# Designing a minibinder against the RecR Toprim domain

The target is the Toprim domain of RecR, a recombination protein from *Orientia tsutsugamushi*.

Target sequence: STIAVVESVADLWALERSKVFKGWYHVLGKTLSAVSGNDAVNSLKLPKLLNRIREYKVQEIILATNSTIDGQMTAFFVIDYLKDENLKISKLASGIP

The site is mostly helical. It includes the target's hydrophobic Leu32, Ile69, Met73, Phe76, Phe77 and Ile79, polar Gln72, and charged Asp70, Asp80, Lys83, Asp84 and Lys91.

The starting binder has 79 residues: SIVAYLRIALPLLKRMMERGSSESELHRFVTLLLQVFKQAKGDKEHRAEIERIKREAREAVERYRREHGAEELNFDWDQ

In silico complex, binder last:
Amino acid sequence: STIAVVESVADLWALERSKVFKGWYHVLGKTLSAVSGNDAVNSLKLPKLLNRIREYKVQEIILATNSTIDGQMTAFFVIDYLKDENLKISKLASGIP
Amino acid sequence: SIVAYLRIALPLLKRMMERGSSESELHRFVTLLLQVFKQAKGDKEHRAEIERIKREAREAVERYRREHGAEELNFDWDQ
């Protein structure tokens, strides 16, 4: 029971084609740089992610955002949102051959 | 917008310090934040607010560095 957090559907398909990950996906759809005001939580669909974590008793989150400044900052934001959950949170290595 | 991004990032930095994030995690976050400030230099419309956020971030990091002996958190806030 693992969820991979990706920025886009294209990133989802890249991981699917690589066959390195078997689990569920959460597609953010945007990053922090594209969010305005105080709606980052809803814009990144984080309540939906949290509901799925709790409902399906997910034990691990893999952060697979891009290694850009924006992707890394977005990952920090997601970690902060999930900080009170009993989860293993890992970052997908950007150097996977 | 870059200023909207900074409005989210400043409270996040403060929360990371409050919850005891590691020095290396804080270092990585502030390093990224400095790159955002660099990219924000061209935003003349929000210049005063960007500079205020930068001063607040610098003060928070420098205070944390002194209070916790976090010597790795030593940054060049001007470039």
């Amino acid at each position: 029971s693992t969820i991979a957090v990706v920025e886009s559907v294209a990133d989802l398909w890249a991981l699917e084609r690589s066959k390195v990950f078997k689990g569920w996906y959460h597609v953010l759809g945007k990053t922090l740089s594209a969010v305005s005001g105080n709606d980052a939580v809803n814009s990144l669909k984080l309540p939906k992610l949290l509901n799925r974590i709790r409902e399906y008793k997910v034990q691990e989150i893999i952060l697979a955002t891009n290694s850009t400044i924006d992707g890394q900052m977005t990952a920090f934001f997601v970690i902060d949102y999930l900080k009170d959950e009993n989860l293993k949170i890992s970052k997908l290595a950007s150097g996977i051959p | 917008s870059i200023v909207a991004y900074l409005r989210i990032a400043l409270p996040l930095l403060k929360r990371m310090m409050e919850r005891g994030s590691s020095e290396s995690e804080l270092h990585r976050f502030v390093t990224l934040l400095l790159q955002v400030f660099k990219q924000a230099k061209g935003d003349k419309e929000h210049r005063a607010e960007i500079e205020r956020i930068k001063r607040e971030a610098r003060e928070a990091v420098e205070r944390y560095r002194r209070e916790h002996g976090a010597e790795e958190l030593n940054f060049d806030w001007d470039q």

All structures and binding outcomes here come from computation, not from measurement. Each candidate edits the current lead, the best binder up to that point.

## Candidate 1

Does the Leu12Tyr variant hold onto the target as well as the starting design?

Result: No, it is predicted to hold on far less well. Leu12, in the binder's first helix, rests against target Phe76, Phe77 and Asp80. The variant cannot be placed reliably on the target, perhaps because the larger, hydroxyl-bearing ring does not fit there.

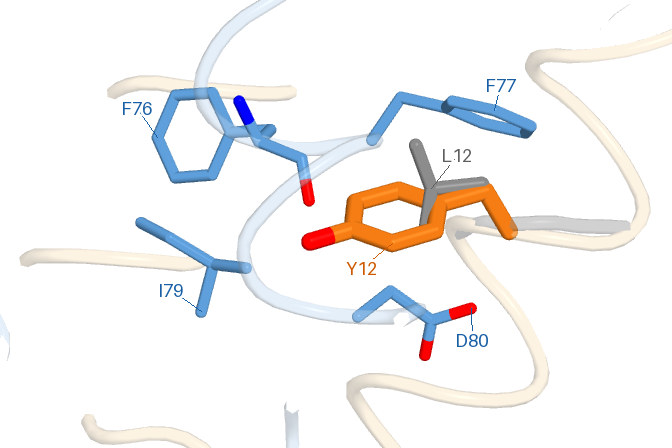
Leu12Tyr laid onto the earlier pose, with the old side chain gray, the new one orange, and target Phe76, Phe77, Ile79 and Asp80 blue. Throughout, dashed lines are the polar contacts of just the one model drawn; the text goes by what most predictions agree on, which may be fewer bonds.

## Candidate 2

Imagine the current lead with Arg15Val/Leu32Tyr. How would its affinity compare?

Result: Predicted affinity is far lower, and no dependable bound arrangement emerges. Valine cannot keep binder Arg15's salt bridge to target Asp80. Tyrosine may crowd the spot where Leu32, in the binder's second helix, meets target Ile69, Gln72, Met73 and Phe76. Either edit could be responsible.

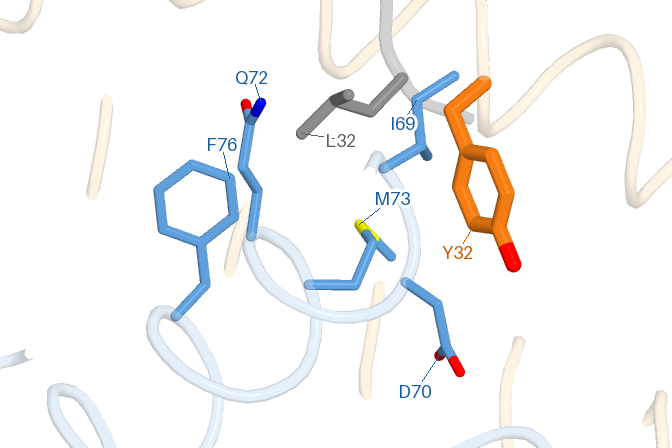
Leu32Tyr with target Ile69, Asp70, Gln72, Met73 and Phe76.

## Candidate 3

Does Arg28Glu/Ala70Glu help or hurt?

Result: Neither, by prediction, so the edits are dropped. In the binder's second helix, Arg28 only grazes target Phe76, whereas Glu28 lies against it and forms a salt bridge with target Lys91. Binder loop position 70 has no lasting target contact either way. The added contacts bring no evident gain.

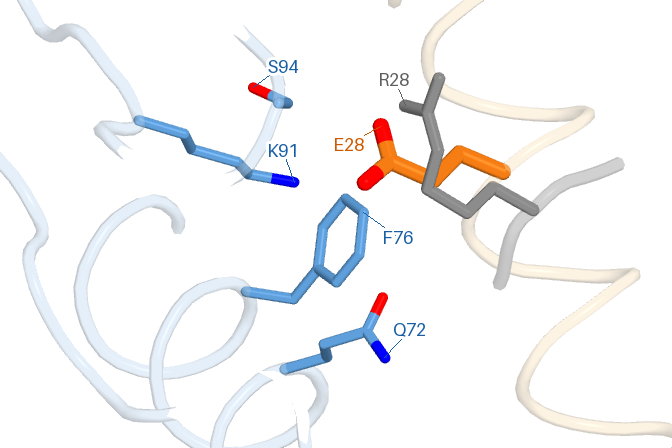
Arg28Glu with target Gln72, Phe76, Lys91 and Ser94.

## Candidate 4

Does the Ala9Leu/Phe29Trp/Val36Ala variant hold on as well as the current lead?

Result: No, predicted binding is far weaker, with no trustworthy placement. Binder Phe29 sits against target Met73 and Phe76, while binder Ala9 and Val36 skim target Met73 and Ile69, respectively. Enlarging two side chains near Met73 may overcrowd it, but no edit is tested alone.

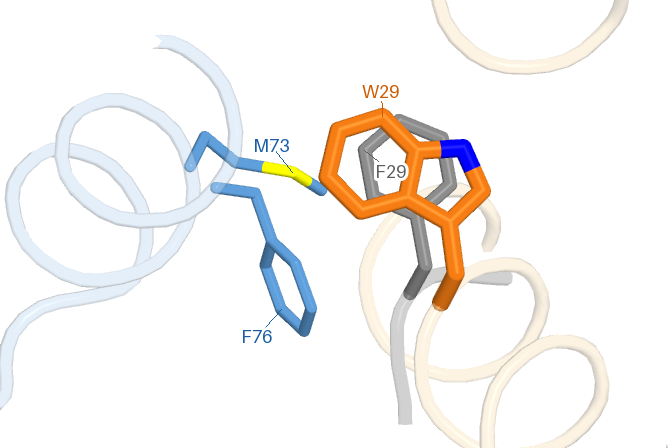
Phe29Trp with target Met73 and Phe76.

## Candidate 5

How would affinity compare if the current lead carried Met16Glu/Phe29Met/Leu32Trp?

Result: Computed affinity is far lower, and the binding geometry is uncertain. All three original side chains contact target Phe76. Adding a charge, removing one ring and introducing a bulky one elsewhere plausibly disrupts the hydrophobic cluster around it.

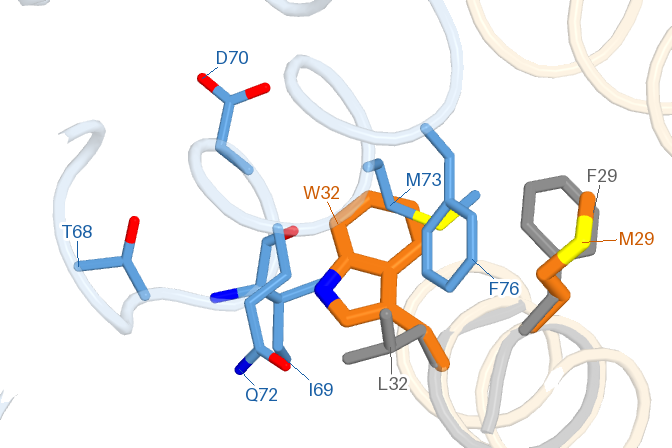
Leu32Trp and Phe29Met laid onto the earlier pose, with target Thr68, Ile69, Asp70, Gln72, Met73 and Phe76.

## Candidate 6

Does Ala9Trp/Glu25Ile help or hurt?

Result: It hurts predicted binding. Trp9, in the binder's first helix, reaches target Leu32 and Met73, where alanine only brushed Met73. In the second helix, however, Ile25 loses most of Glu25's contact with target Phe76. That loss, or the cost of accommodating tryptophan, may outweigh the new contact.

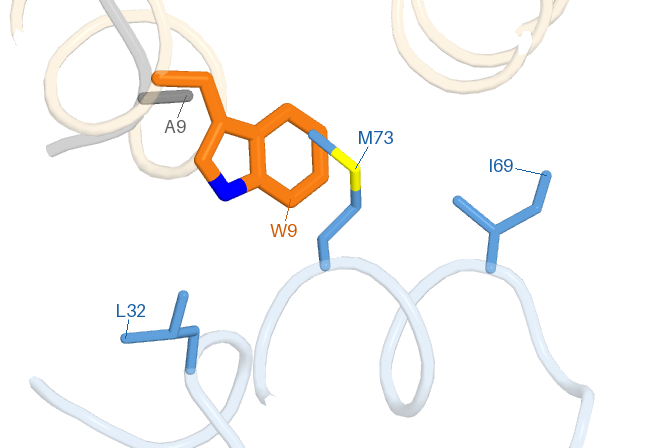
Ala9Trp with target Leu32, Ile69 and Met73.

## Candidate 7

With Leu12Val/Leu32Tyr, does the binder hold on as well as before?

Result: No, its modelled hold is far weaker, without a settled position on the target. Shorter valine may fall short of target Phe76 and Phe77, and tyrosine may be too large beside target Met73. Candidate 2 shares Leu32Tyr, which casts suspicion on that edit without isolating it.

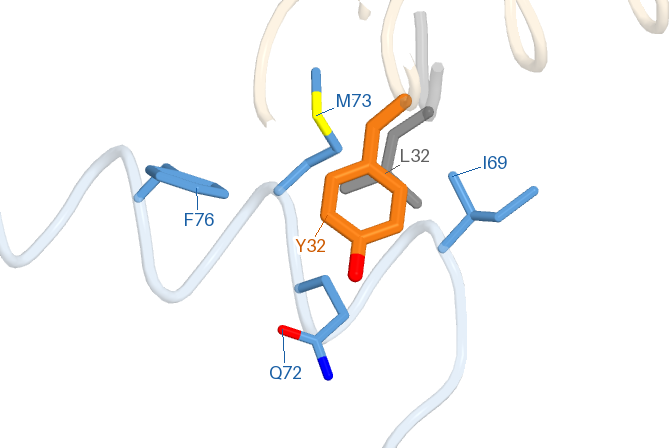
Leu32Tyr with target Ile69, Gln72, Met73 and Phe76.

## Candidate 8

Imagine a binder differing from the current lead only by Ser21Trp. How would its affinity compare?

Result: Predicted affinity is higher, and this becomes the current lead. Ser21, in a binder loop, makes no persistent target contact, but Trp21 lies across target Phe76, Ile79, Asp80 and Lys83. Its broad ring probably extends the buried hydrophobic surface. Binder Arg19 also gains a salt bridge with target Asp84.

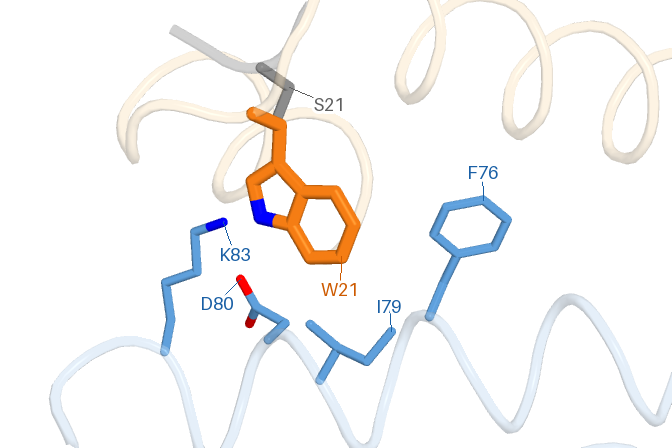
Ser21Trp with target Phe76, Ile79, Asp80 and Lys83.

## Candidate 9

Does Glu18Ala help or hurt?

Result: Neither: predicted binding is about the same, and the current lead stands. Neither side chain at this first-helix position steadily engages the target, which likely makes the charge dispensable.

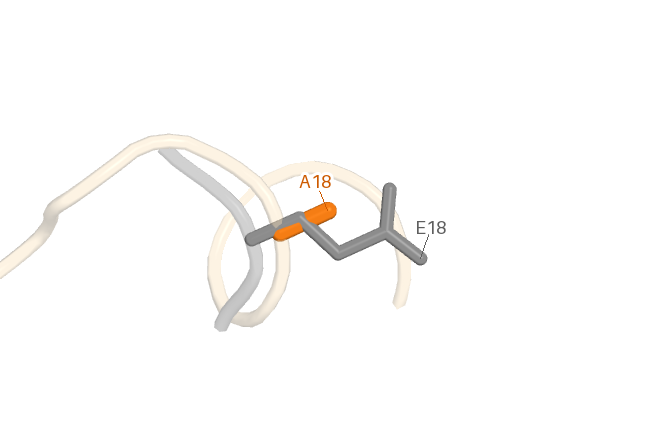
Glu18Ala, with no target residue close enough to draw.

## Candidate 10

Does the Glu72Lys variant hold on as well as the current lead?

Result: Yes, about as well by prediction, and the edit is not kept. This binder loop position has no stable target contact with either charge. Elsewhere, binder Arg28 settles against target Phe76, without apparent benefit.

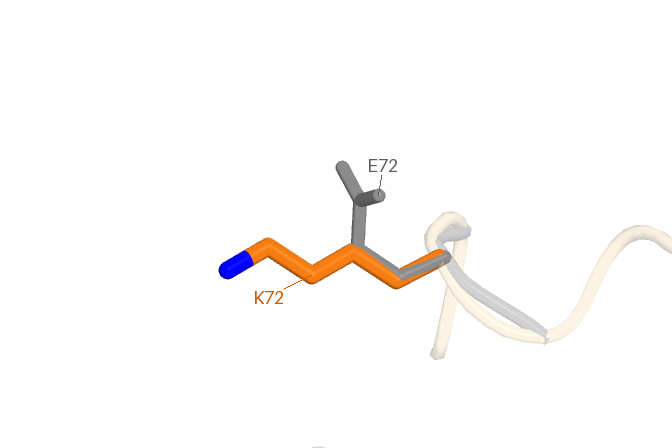
Glu72Lys, with no target residue near enough to show.

## Candidate 11

Suppose the current lead carries Arg15Ser/Phe29Leu. How would its affinity compare?

Result: Expected affinity is lower. Binder Ser15 offers target Asp80 a hydrogen bond in place of a salt bridge, while Leu29 still meets target Met73 and Phe76. Binder Met16 gains contact with Asp80, but binder Trp21 loses Phe76. Both the lost charge pair and the rearranged packing could contribute.

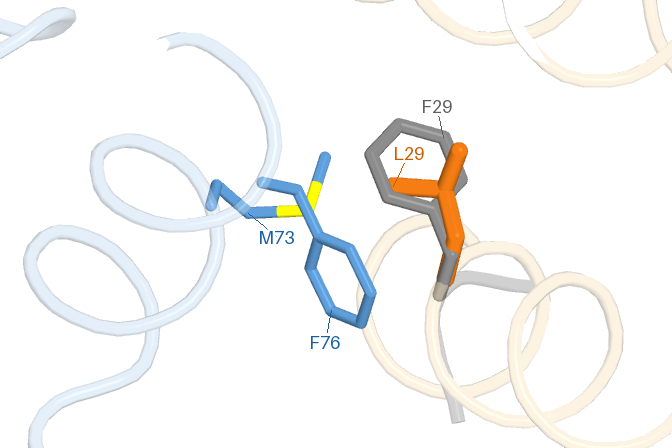
Phe29Leu with target Met73 and Phe76.

## Candidate 12

Does Trp21Phe/Arg28Ala/Phe29His help or hurt?

Result: It greatly hurts predicted binding and leaves no reliable complex to inspect. All three positions border target Phe76. A smaller ring at 21, a truncated side chain at 28 and a more polar ring at 29 may together leave it poorly covered.

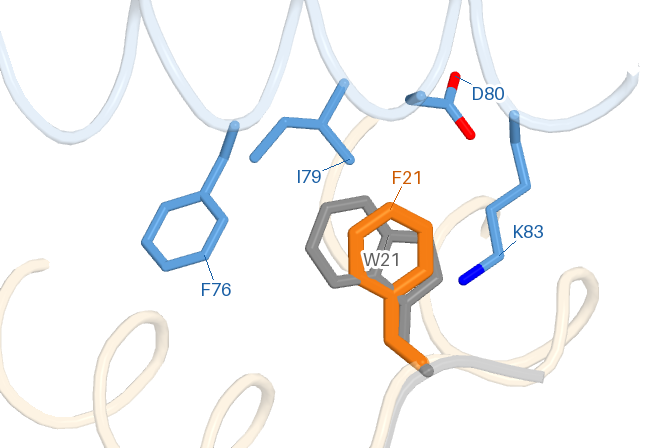
Trp21Phe with target Phe76, Ile79, Asp80 and Lys83.

## Candidate 13

Does the Ala9Gln/Glu18Ala/Arg28Glu variant hold on as well as the current lead?

Result: Yes, and it is predicted to do even better, so all three edits join Trp21 in the current lead. Binder Gln9 makes fuller contact with target Met73 than alanine did. Glu28 again leans on target Phe76 and pairs with target Lys91, while Ala18 stays outside the interface. Glu18Ala was neutral alone, as was Arg28Glu alongside Ala70Glu, so Gln9 or the combination may explain the gain.

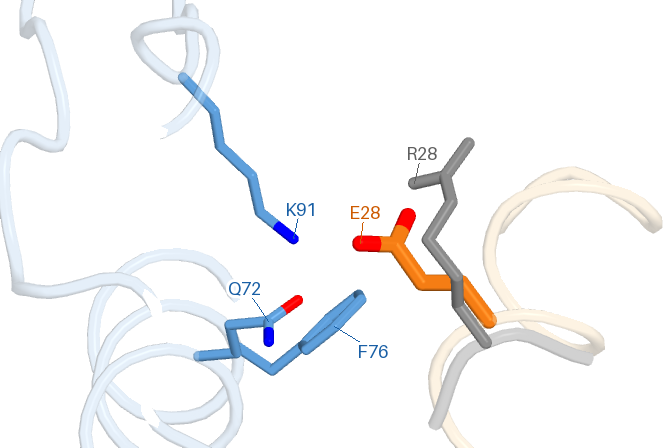
Arg28Glu with target Gln72, Phe76 and Lys91.

## Candidate 14

Imagine adding Leu33Trp/Gln35Ile. How would affinity compare?

Result: Modelled affinity is far lower. These second-helix positions keep their partners, target Met73 for 33 and target Ile69 for 35, but binder Ile8 loses contact with target Leu32. Tryptophan's bulk might shift the helices, though the contacts hardly explain so large a drop.

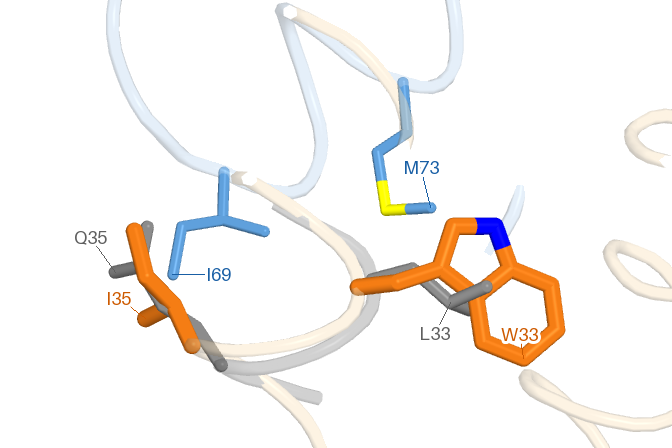
Gln35Ile and Leu33Trp with target Ile69 and Met73.

## Candidate 15

Does Glu28Gln/Leu32Gln help or hurt?

Result: It hurts predicted binding severely. Both new glutamines form hydrogen bonds with target Gln72, but position 28 loses its salt bridge to target Lys91, and position 32 loses target Ile69 and Phe76. Hydrogen bonds, which must compete with water, probably repay little of that.

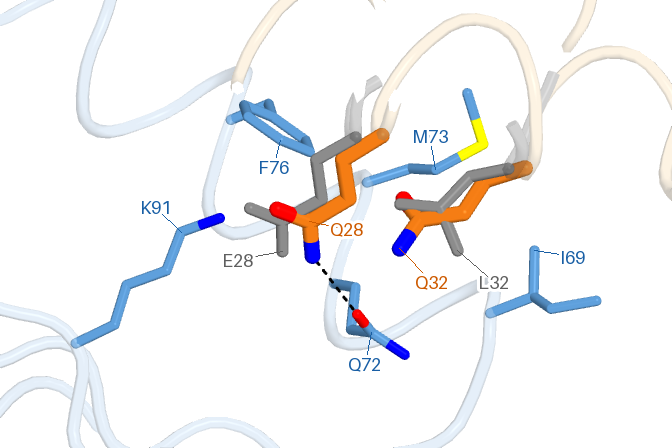
Leu32Gln and Glu28Gln with target Ile69, Gln72, Met73, Phe76 and Lys91.

## Candidate 16

Does the Arg15Glu/Arg19Tyr variant hold on as well as before?

Result: No, its predicted hold is far weaker, and its placement is unresolved. Both binder arginines form salt bridges with target Asp80. Arg19 also hydrogen-bonds to that residue's backbone, pairs with target Asp84 and touches target Lys83. The edits remove both positive charges and add a negative one that these aspartates likely repel.

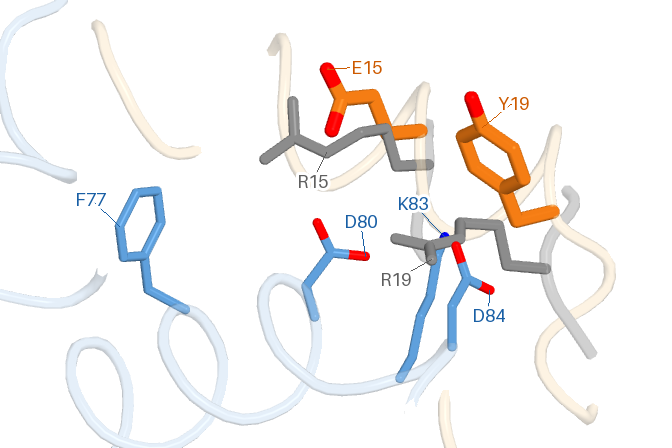
Arg19Tyr and Arg15Glu with target Phe77, Asp80, Lys83 and Asp84.

## Candidate 17

How would affinity compare for a binder differing only by Met17Leu/Ala60Ser?

Result: Predicted affinity is higher, and both edits enter the current lead. Neither binder position, 17 in the first helix or 60 in the third, has sustained target contact before or after. Contacts do not explain the gain; an effect on the binder's own fold is possible.

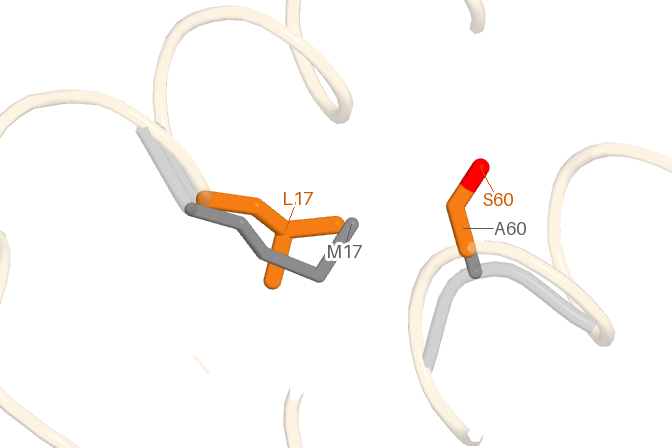
Met17Leu and Ala60Ser, with no target residue close enough to draw.

## Candidate 18

Does Leu32Thr/Gln35Val/Gln39Thr help or hurt?

Result: It sharply hurts computed binding. Binder Thr32 keeps target Ile69 and Met73 and hydrogen-bonds to target Gln72, but no longer reaches target Phe76. Val35 still meets Ile69, while Thr39 loses glutamine's faint contact with it. As in candidate 15, a polar residue at 32 may sacrifice important hydrophobic contact, though the other edits could contribute.

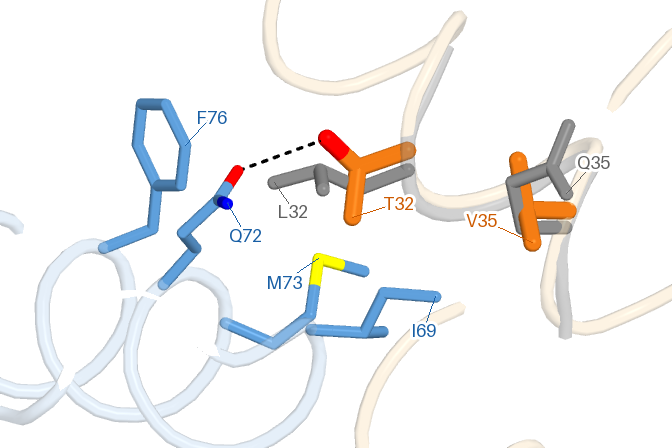
Leu32Thr and Gln35Val with target Ile69, Gln72, Met73 and Phe76.

## The final design

Candidate 17 is the overall best. It carries Ala9Gln/Met17Leu/Glu18Ala/Ser21Trp/Arg28Glu/Ala60Ser and is predicted to bind far better than the starting design, through a confidently modelled interface.

Final sequence: SIVAYLRIQLPLLKRMLARGWSESELHEFVTLLLQVFKQAKGDKEHRAEIERIKREARESVERYRREHGAEELNFDWDQ

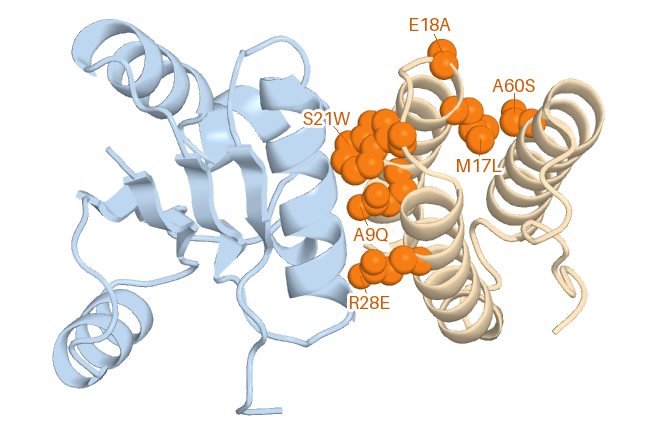
The final complex, with the target pale blue, the binder pale orange, and side chains that differ from the start as orange spheres.

## What this target wants from a binder

The predictions favor a closely fitted hydrophobic center, with binder Leu12, Met16, Phe29 and Leu32 surrounding target Phe76. A broad aromatic ring at binder position 21 extends it, and Ser21Trp is the only edit shown to improve predicted binding alone. Binder Tyr5, Gln9 and Leu33 help cover target Met73, while binder Ile8 meets target Leu32 and Phe77, and binder Gln35 meets target Ile69.

Around this center, the predictions favor complementary charges: arginines at binder positions 15 and 19 for the target's Asp80 and Asp84 patch. Glutamate at 28 pairs with target Lys91, although its own benefit is unproven. Binder Leu17 and Ser60 are favored together for reasons the contacts do not reveal.

The predictions argue against tyrosine at binder position 12, bulky or polar replacements for its Leu32, substitutions of its Phe29, loss of those two arginines, and Leu33Trp/Gln35Ile. Apart from Leu12Tyr, these cautions rest on combined edits, so each edit's share remains uncertain.